Biochemist: How does a nanobody grip a mostly helical surface that mixes acidic and polar side chains with a few leucines? Burying those polar groups costs them their water, so they need partners. Our target is a YtzH-like protein from Bacillaceae.

Target sequence: MTLTTNHLLTLLQDILHEQSSELQADVSEYQQIKRLVKTMMANNSISNETLLQLLPEIYNYGRLGENAQNMEELIHSNKDNIEQWLHAIDETTLQ

Starting nanobody, numbered sequentially rather than by an antibody scheme: DVQLVESGGGSVQAGGSLRLSCAASGRTLSDLIMAWFRQAPGKEREFVVAISGSSGYTSYADSVKGRFTISVDNAKDTVYLQMNSLKPEDTAVYYCAAKDSYSGRAGGRNYWGLGTQVTVSS

The two are predicted to dock like this:
């Protein structure tokens, strides 16, 4: 895993953790989630199979959040998913 | 500071079972993601399994799915790896590893044990 990939994962982790903790988000955060995931998928930069399989779900969360009328409800309904995604990111960065 | 001590390694015949333990000190397991890695002679270290101390989510390498099971005892701050149906290919030094599961930084400190030898003879 390159230093660039590790940086992208740190940014993604920061956004997801903060959203889950605060039950708050804005459109730009969801757009950034989409960008980060798209970049990692395009670069073929993730070797961890668990996280690789979850990237499309994380992208879809970003897409749904970008268009959500109630972001608090979206985050709440995805709390278990966000914990799973954060676990996979932690697993990927454990070396 | 987190210290990790592995135990339970040894020699068994193919088809046998072993249970590895990793005792953590310095932090409670609920603050950590815990994992097992292994390294065979002449090969790169590879991921085996991880568990989140806070959520309990687990992930397994495909090569061990169905044969290995990770579990935790939070009262003892100990992680177990039950290894069943062992194959000669599982022969390796097994390392316990951990990091802060609530860190917002991918570069957070990783902790490693010294490893325990597992040898599976045919």
């Amino acid at each position: 895993m390159t230093l660039t990939t590790n940086h992208l994962l740190t940014l993604l982790q920061d956004i997801l953790h903060e959203q889950s903790s605060e039950l708050q988000a804005d459109v730009s955060e969801y757009q950034q989630i989409k960008r980060l995931v798209k970049t990692m998928m395009a670069n073929n930069s993730i070797s961890n199979e668990t996280l690789l399989q979850l990237l499309p779900e994380i992208y879809n969360y970003g897409r749904l959040g970008e268009n959500a009328q109630n972001m608090e409800e979206l985050i709440h309904s995805n709390k278990d998913n966000i914990e799973q995604w954060l676990h996979a990111i932690d697993e990927t960065t454990l070396q | 500071d987190v210290q990790l001590v592995e135990s339970g390694g040894g020699s068994v015949q193919a088809g046998g079972s072993l249970r590895l333990s990793c005792a953590a000190s310095g932090r409670t397991l609920s603050d950590l993601i815990m994992a097992w890695f292994r390294q065979a002679p002449g090969k790169e270290r590879e991921f085996v399994v991880a568990i989140s101390g806070s959520s309990g989510y687990t992930s397994y390498a495909d090569s061990v799915k169905g044969r290995f099971t990770i579990s935790v005892d939070n009262a003892k701050d100990t992680v177990y790896l039950q290894m069943n149906s062992l194959k000669p290919e599982d022969t390796a030094v097994y390392y316990c590893a951990a990091k802060d599961s609530y860190s917002g930084r991918a570069g957070g400190r990783n902790y490693w044990g010294l490893g325990t030898q597992v040898t599976v003879s045919s």

Structural biologist: The structures and outcomes here are all computed, with a prediction of the interface standing in for an assay. Initially, binder I33, Y57, S59 and K99 meet the target helix running from E83 to T93, while binder F37 and W112 touch target L94 and Q95. Each step is compared with the incumbent, the best design so far.

Biochemist: We begin with S59E and N110Q. Binder S59, in CDR2, hydrogen-bonds to target H87 and E91, and N110, in CDR3, rests against target L94. What happens?

Structural biologist: The modelled interaction gets weaker, and the binder cannot be placed reliably. A glutamate beside target E91 could be repelled, though either swap may be responsible. The start remains the incumbent.

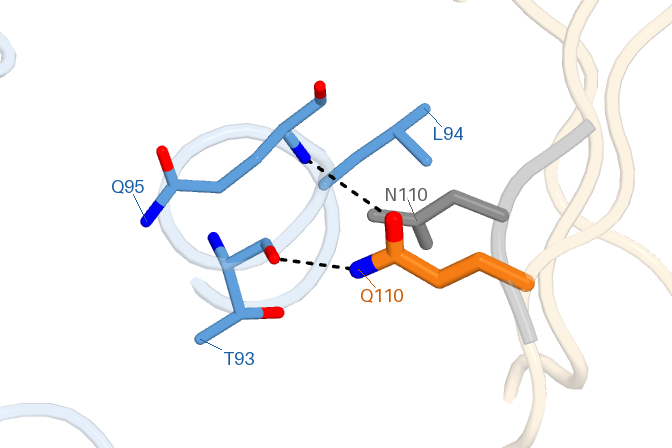
N110Q near target T93, L94 and Q95, with the old side chain gray, the new one orange and target residues blue. Throughout, dashed lines are the polar contacts of just the one model drawn; the description keeps to bonds found in a majority of the models.

Biochemist: What about S59T with A50V, where the CDR2 alanine only grazes target H87?

Structural biologist: That pair is expected to reduce affinity and is dropped. Again no dependable pose emerges. Threonine keeps a hydroxyl, but both new residues branch at the beta carbon and may crowd target H87.

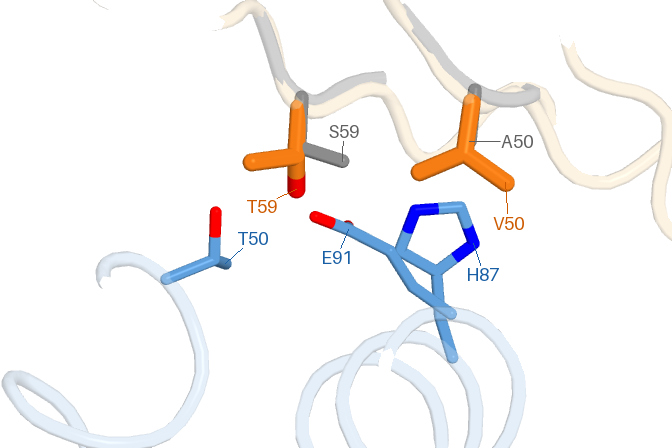
S59T and A50V laid onto the earlier pose, near target T50, H87 and E91.

Biochemist: In CDR3, S101 brushes target D90, and R105 brushes target T10 and D14. How do S101R and R105Y fare?

Structural biologist: The modelled interaction gets much stronger, making this the incumbent. R101 forms a salt bridge with target E83. Y105 lies against target N6 and T93, hydrogen-bonds to the backbone of T92, and uses its own backbone to bond to T10. In CDR2, S52 and S55 gain hydrogen bonds to target H87 and E83, respectively. Charge pairing and broader coverage probably help, but the swaps' shares cannot be separated.

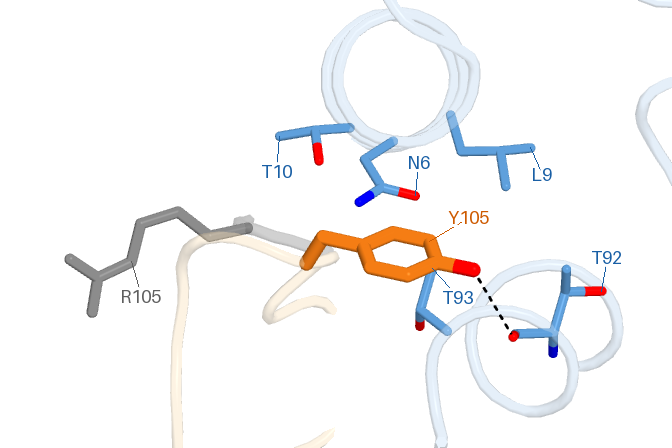
R105Y, with the old binder laid onto the new pose, near target N6, L9, T10, T92 and T93.

Biochemist: S103, in the same loop, makes only glancing contact with target Q13 and D90. What does S103A do?

Structural biologist: Predicted affinity is essentially unchanged, so the incumbent stays. Alanine skims the same residues, while Y105 loses its contacts with target T92 and T93. The serine hydroxyl appears dispensable.

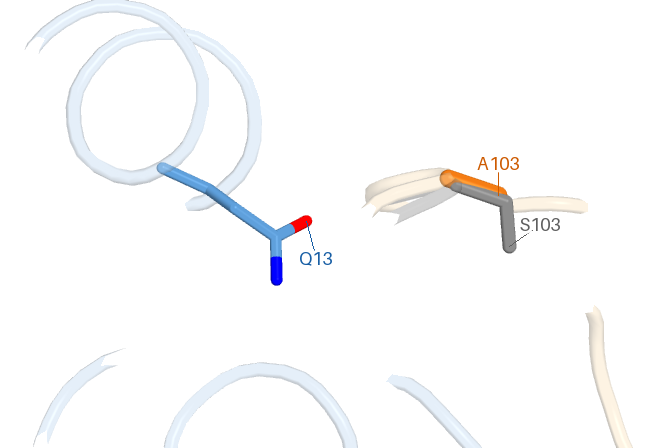
S103A beside target Q13.

Biochemist: And A97G, removing a CDR3 methyl group that sits against target L94?

Structural biologist: The modelled interaction holds about level, and alanine is retained. Glycine hardly reaches L94, but framework W112 now contacts that leucine, perhaps compensating. Binder Y102 also gains contact with target E83, and Y105 loses its bond to T92.

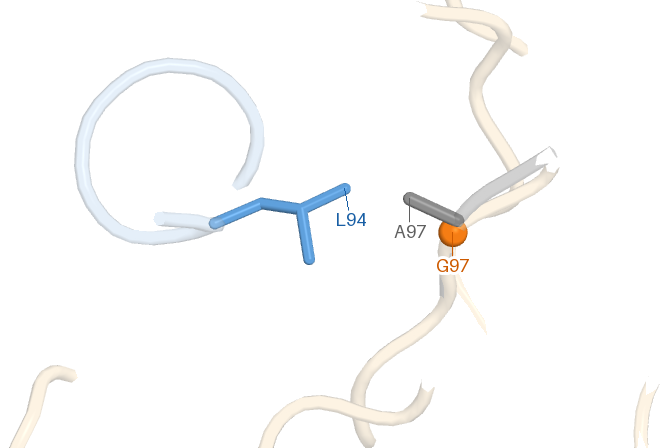
A97G beside target L94.

Biochemist: Next come Y57F and Y105R. Y57, in CDR2, leans on target Q84 and H87, while Y105 touches target N6, T10, T92 and T93.

Structural biologist: Together they are expected to reduce affinity, so neither stays. F57 keeps those contacts and adds target E83, but R105 merely grazes T10 and D14. The backbones of binder Y102 and G104 lose hydrogen bonds to target D90 and Q13, although N110 gains one to the T93 backbone. A looser CDR3 is a plausible cause, without clearing Y57F.

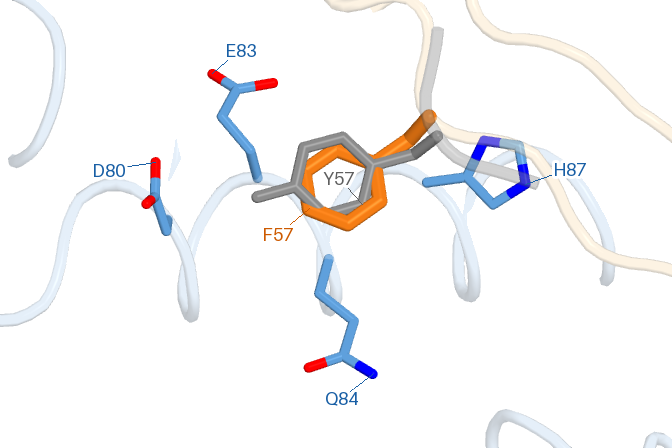
Y57F near target D80, E83, Q84 and H87.

Biochemist: Suppose R101P replaces the arginine paired with target E83, and Y105L replaces the ring against target N6 and T93?

Structural biologist: The modelled interaction gets far weaker, and the incumbent stands. There is no trustworthy pose to inspect. Proline removes the charge and restricts the backbone, while leucine lacks the ring and hydroxyl, so either could unsettle CDR3.

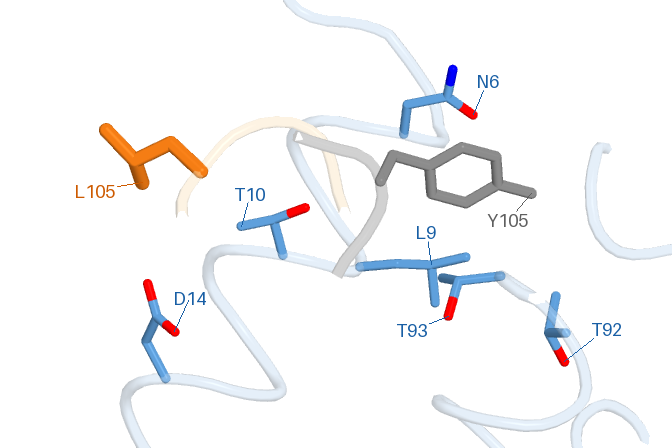
Y105L laid onto the earlier pose, near target N6, L9, T10, D14, T92 and T93.

Biochemist: How about A97E, at the alanine touching target L94, with Y105F, at the tyrosine bonded to the target's T92 backbone?

Structural biologist: Expected affinity falls sharply, and both are discarded. The binder's placement is uncertain. Pressing a carboxylate against leucine is probably costly, so this says little about the tyrosine hydroxyl alone.

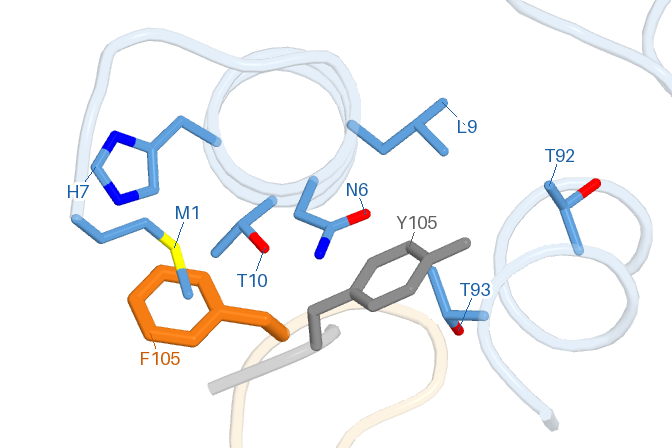
Y105F laid onto the earlier pose, near target M1, N6, H7, L9, T10, T92 and T93.

Biochemist: What does Y57T do by itself, given that the ring contacts target Q84 and H87?

Structural biologist: It is expected to enhance affinity and joins the incumbent. T57 keeps the H87 contact and gives up Q84, and Y105 loses its bond to target T92. The contacts do not explain the gain; perhaps a compact polar residue fits this helix more comfortably.

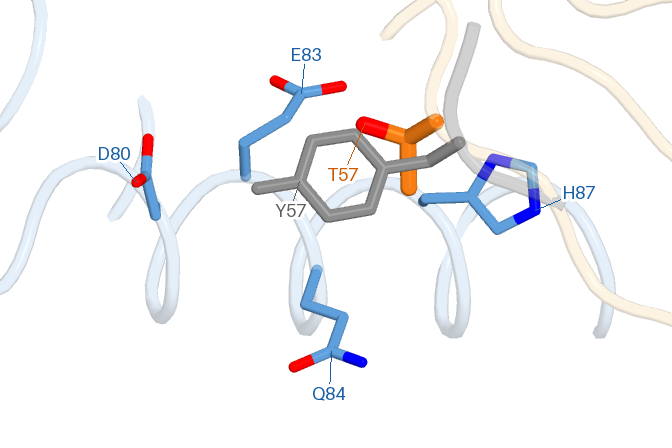
Y57T near target D80, E83, Q84 and H87.

Biochemist: With T57 in place, S103 still just skims target Q13 and D90. Does S103A behave differently now?

Structural biologist: The modelled strength is about the same, so serine stays. Alanine makes the same faint contacts. T57 gains a hydrogen bond to target E83 as Y102 loses one, and R101 adds a salt bridge to target D90. Extra bonds in a model need not mean a net benefit.

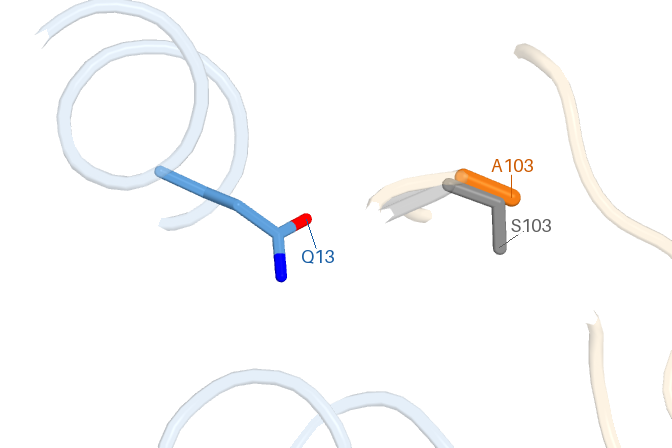
S103A next to target Q13.

Biochemist: Now take A50H and T57Y. Binder A50 scarcely reaches target H87, and T57 sits against it.

Structural biologist: A large drop in affinity is predicted, leaving the incumbent in place. No reliable pose is found. Restoring tyrosine reverses a favorable swap, and histidine may overfill the space near H87.

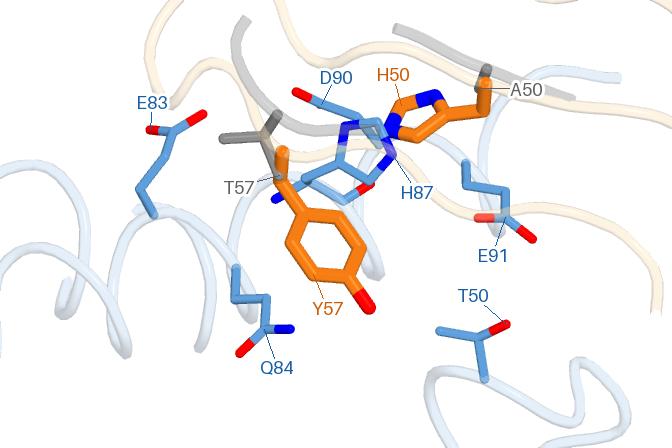
T57Y and A50H laid onto the earlier pose, near target T50, E83, Q84, H87, D90 and E91.

Biochemist: Neither M34 in CDR1 nor G53 in CDR2 touches the target consistently. What comes of M34V with G53W?

Structural biologist: The modelled interaction gets stronger, and both are carried forward. Neither new residue makes steady contact either. T57 now nestles against target E83 and hydrogen-bonds to it, Y102 loses its bond there, and R101 also pairs with target D90. Similar shifts brought no gain with S103A, so they are an incomplete explanation. An indirect effect on loop shape is possible, from either swap.

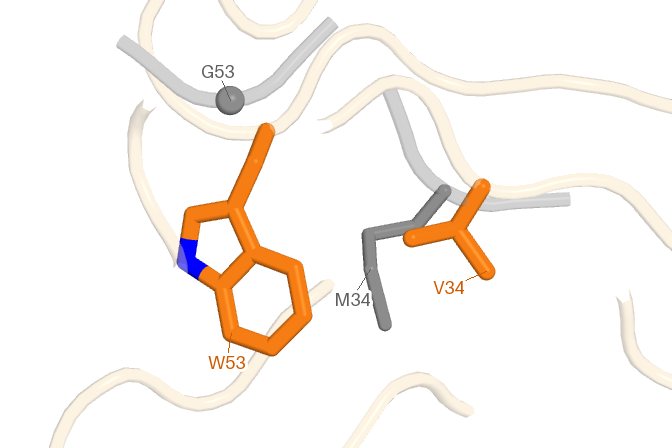
M34V and G53W, with no target residue close enough to draw.

Biochemist: Consider Y102F and Y105W. In CDR3, Y102 lies against target Q13, H17 and L86, with its backbone bonded to D90, while Y105 rests on target N6.

Structural biologist: These are expected to reduce affinity greatly and are not kept. F102 retains only H17, and W105 shifts to target H7 and L11. R101 packs against target D90, but binder I33 loses E91. Both replacements are aromatic, so ring size or the hydroxyls may matter for seating the loop.

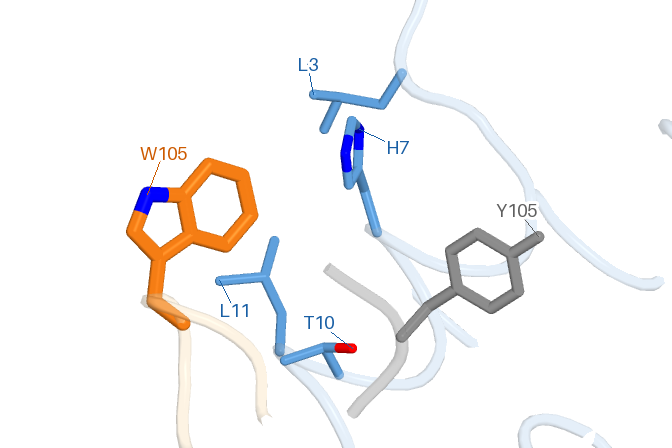
Y105W, with the old binder laid onto the new pose, near target L3, H7, T10 and L11.

Biochemist: And T57Y with Y105G? T57 touches target E83 and H87, hydrogen-bonding to the former, and Y105 contacts target N6.

Structural biologist: The modelled interaction is much weaker, so the incumbent holds. Y57 touches E83, Q84 and H87 without that hydrogen bond, and G105 has no lasting contact. K99 stops packing against target D90, though W112 gains a bond to the Q95 backbone. Both swaps plausibly cost something.

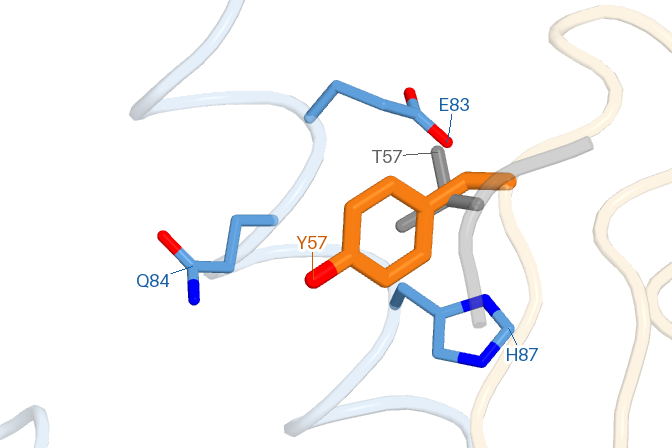
T57Y near target E83, Q84 and H87.

Biochemist: What about I33S and Y102N? I33, in CDR1, lies across target H87, D90 and E91, and Y102 spans target Q13, H17 and L86.

Structural biologist: Predicted affinity drops steeply, and neither is adopted. The model finds no convincing placement. Small polar replacements probably sacrifice too much packing surface, at one position or both.

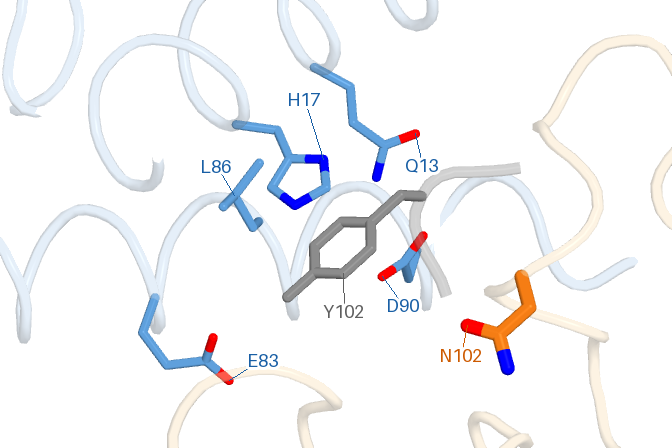
Y102N laid onto the earlier pose, near target Q13, H17, E83, L86 and D90.

Biochemist: Then there is D100T with Y102L. In CDR3, D100 only brushes target D90, whereas Y102 bonds to it and covers Q13, H17 and L86.

Structural biologist: The modelled interaction weakens greatly, and the incumbent is unchanged. Neither replacement stays in contact. R101 moves against target Q13 and H17, and S52 bonds to E83, but K99 loses its hydrogen bond to T93 and its packing on D90. The loop apparently rearranges, perhaps because leucine cannot fill the tyrosine's place, although D100T may contribute.

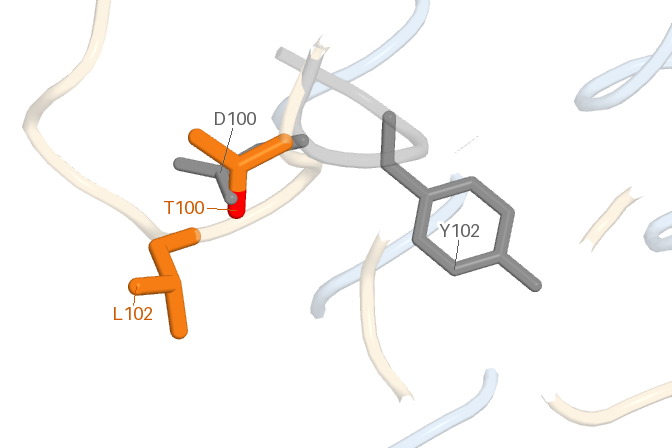
Y102L and D100T, with the old binder laid onto the new pose and no target residue close enough to draw.

Biochemist: Which design comes out best overall?

Structural biologist: The one carrying M34V, G53W, Y57T, S101R and R105Y. Its interface is confidently modelled, and its predicted affinity is far above the start's.

Final sequence: DVQLVESGGGSVQAGGSLRLSCAASGRTLSDLIVAWFRQAPGKEREFVVAISWSSGTTSYADSVKGRFTISVDNAKDTVYLQMNSLKPEDTAVYYCAAKDRYSGYAGGRNYWGLGTQVTVSS

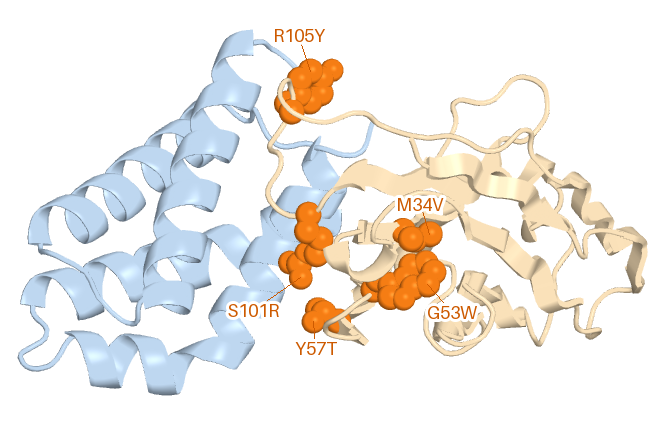
The final complex, with the target pale blue, the binder pale orange and side chains that differ from the start as orange spheres.

Biochemist: So what does this target want from a binder?

Structural biologist: The predictions favor positive charges at binder K99 and R101 facing target D90 and E83, and small hydroxyl side chains at S52, S55, T57 and S59 along target E83, H87 and E91. Binder I33 packs across that helix, while F37, A97 and N110 surround target L94. Tyrosines at binder 102 and 105 extend the interface to target H17 and N6. V34 and W53 are favored together, apparently indirectly, and binder 103 accepts serine or alanine.

The predictions disfavor restoring tyrosine at binder 57. They also caution against acids at 59 or 97, extra bulk at 50, serine at 33, proline at 101 and replacing either of those CDR3 tyrosines, though each of these warnings rests on paired swaps.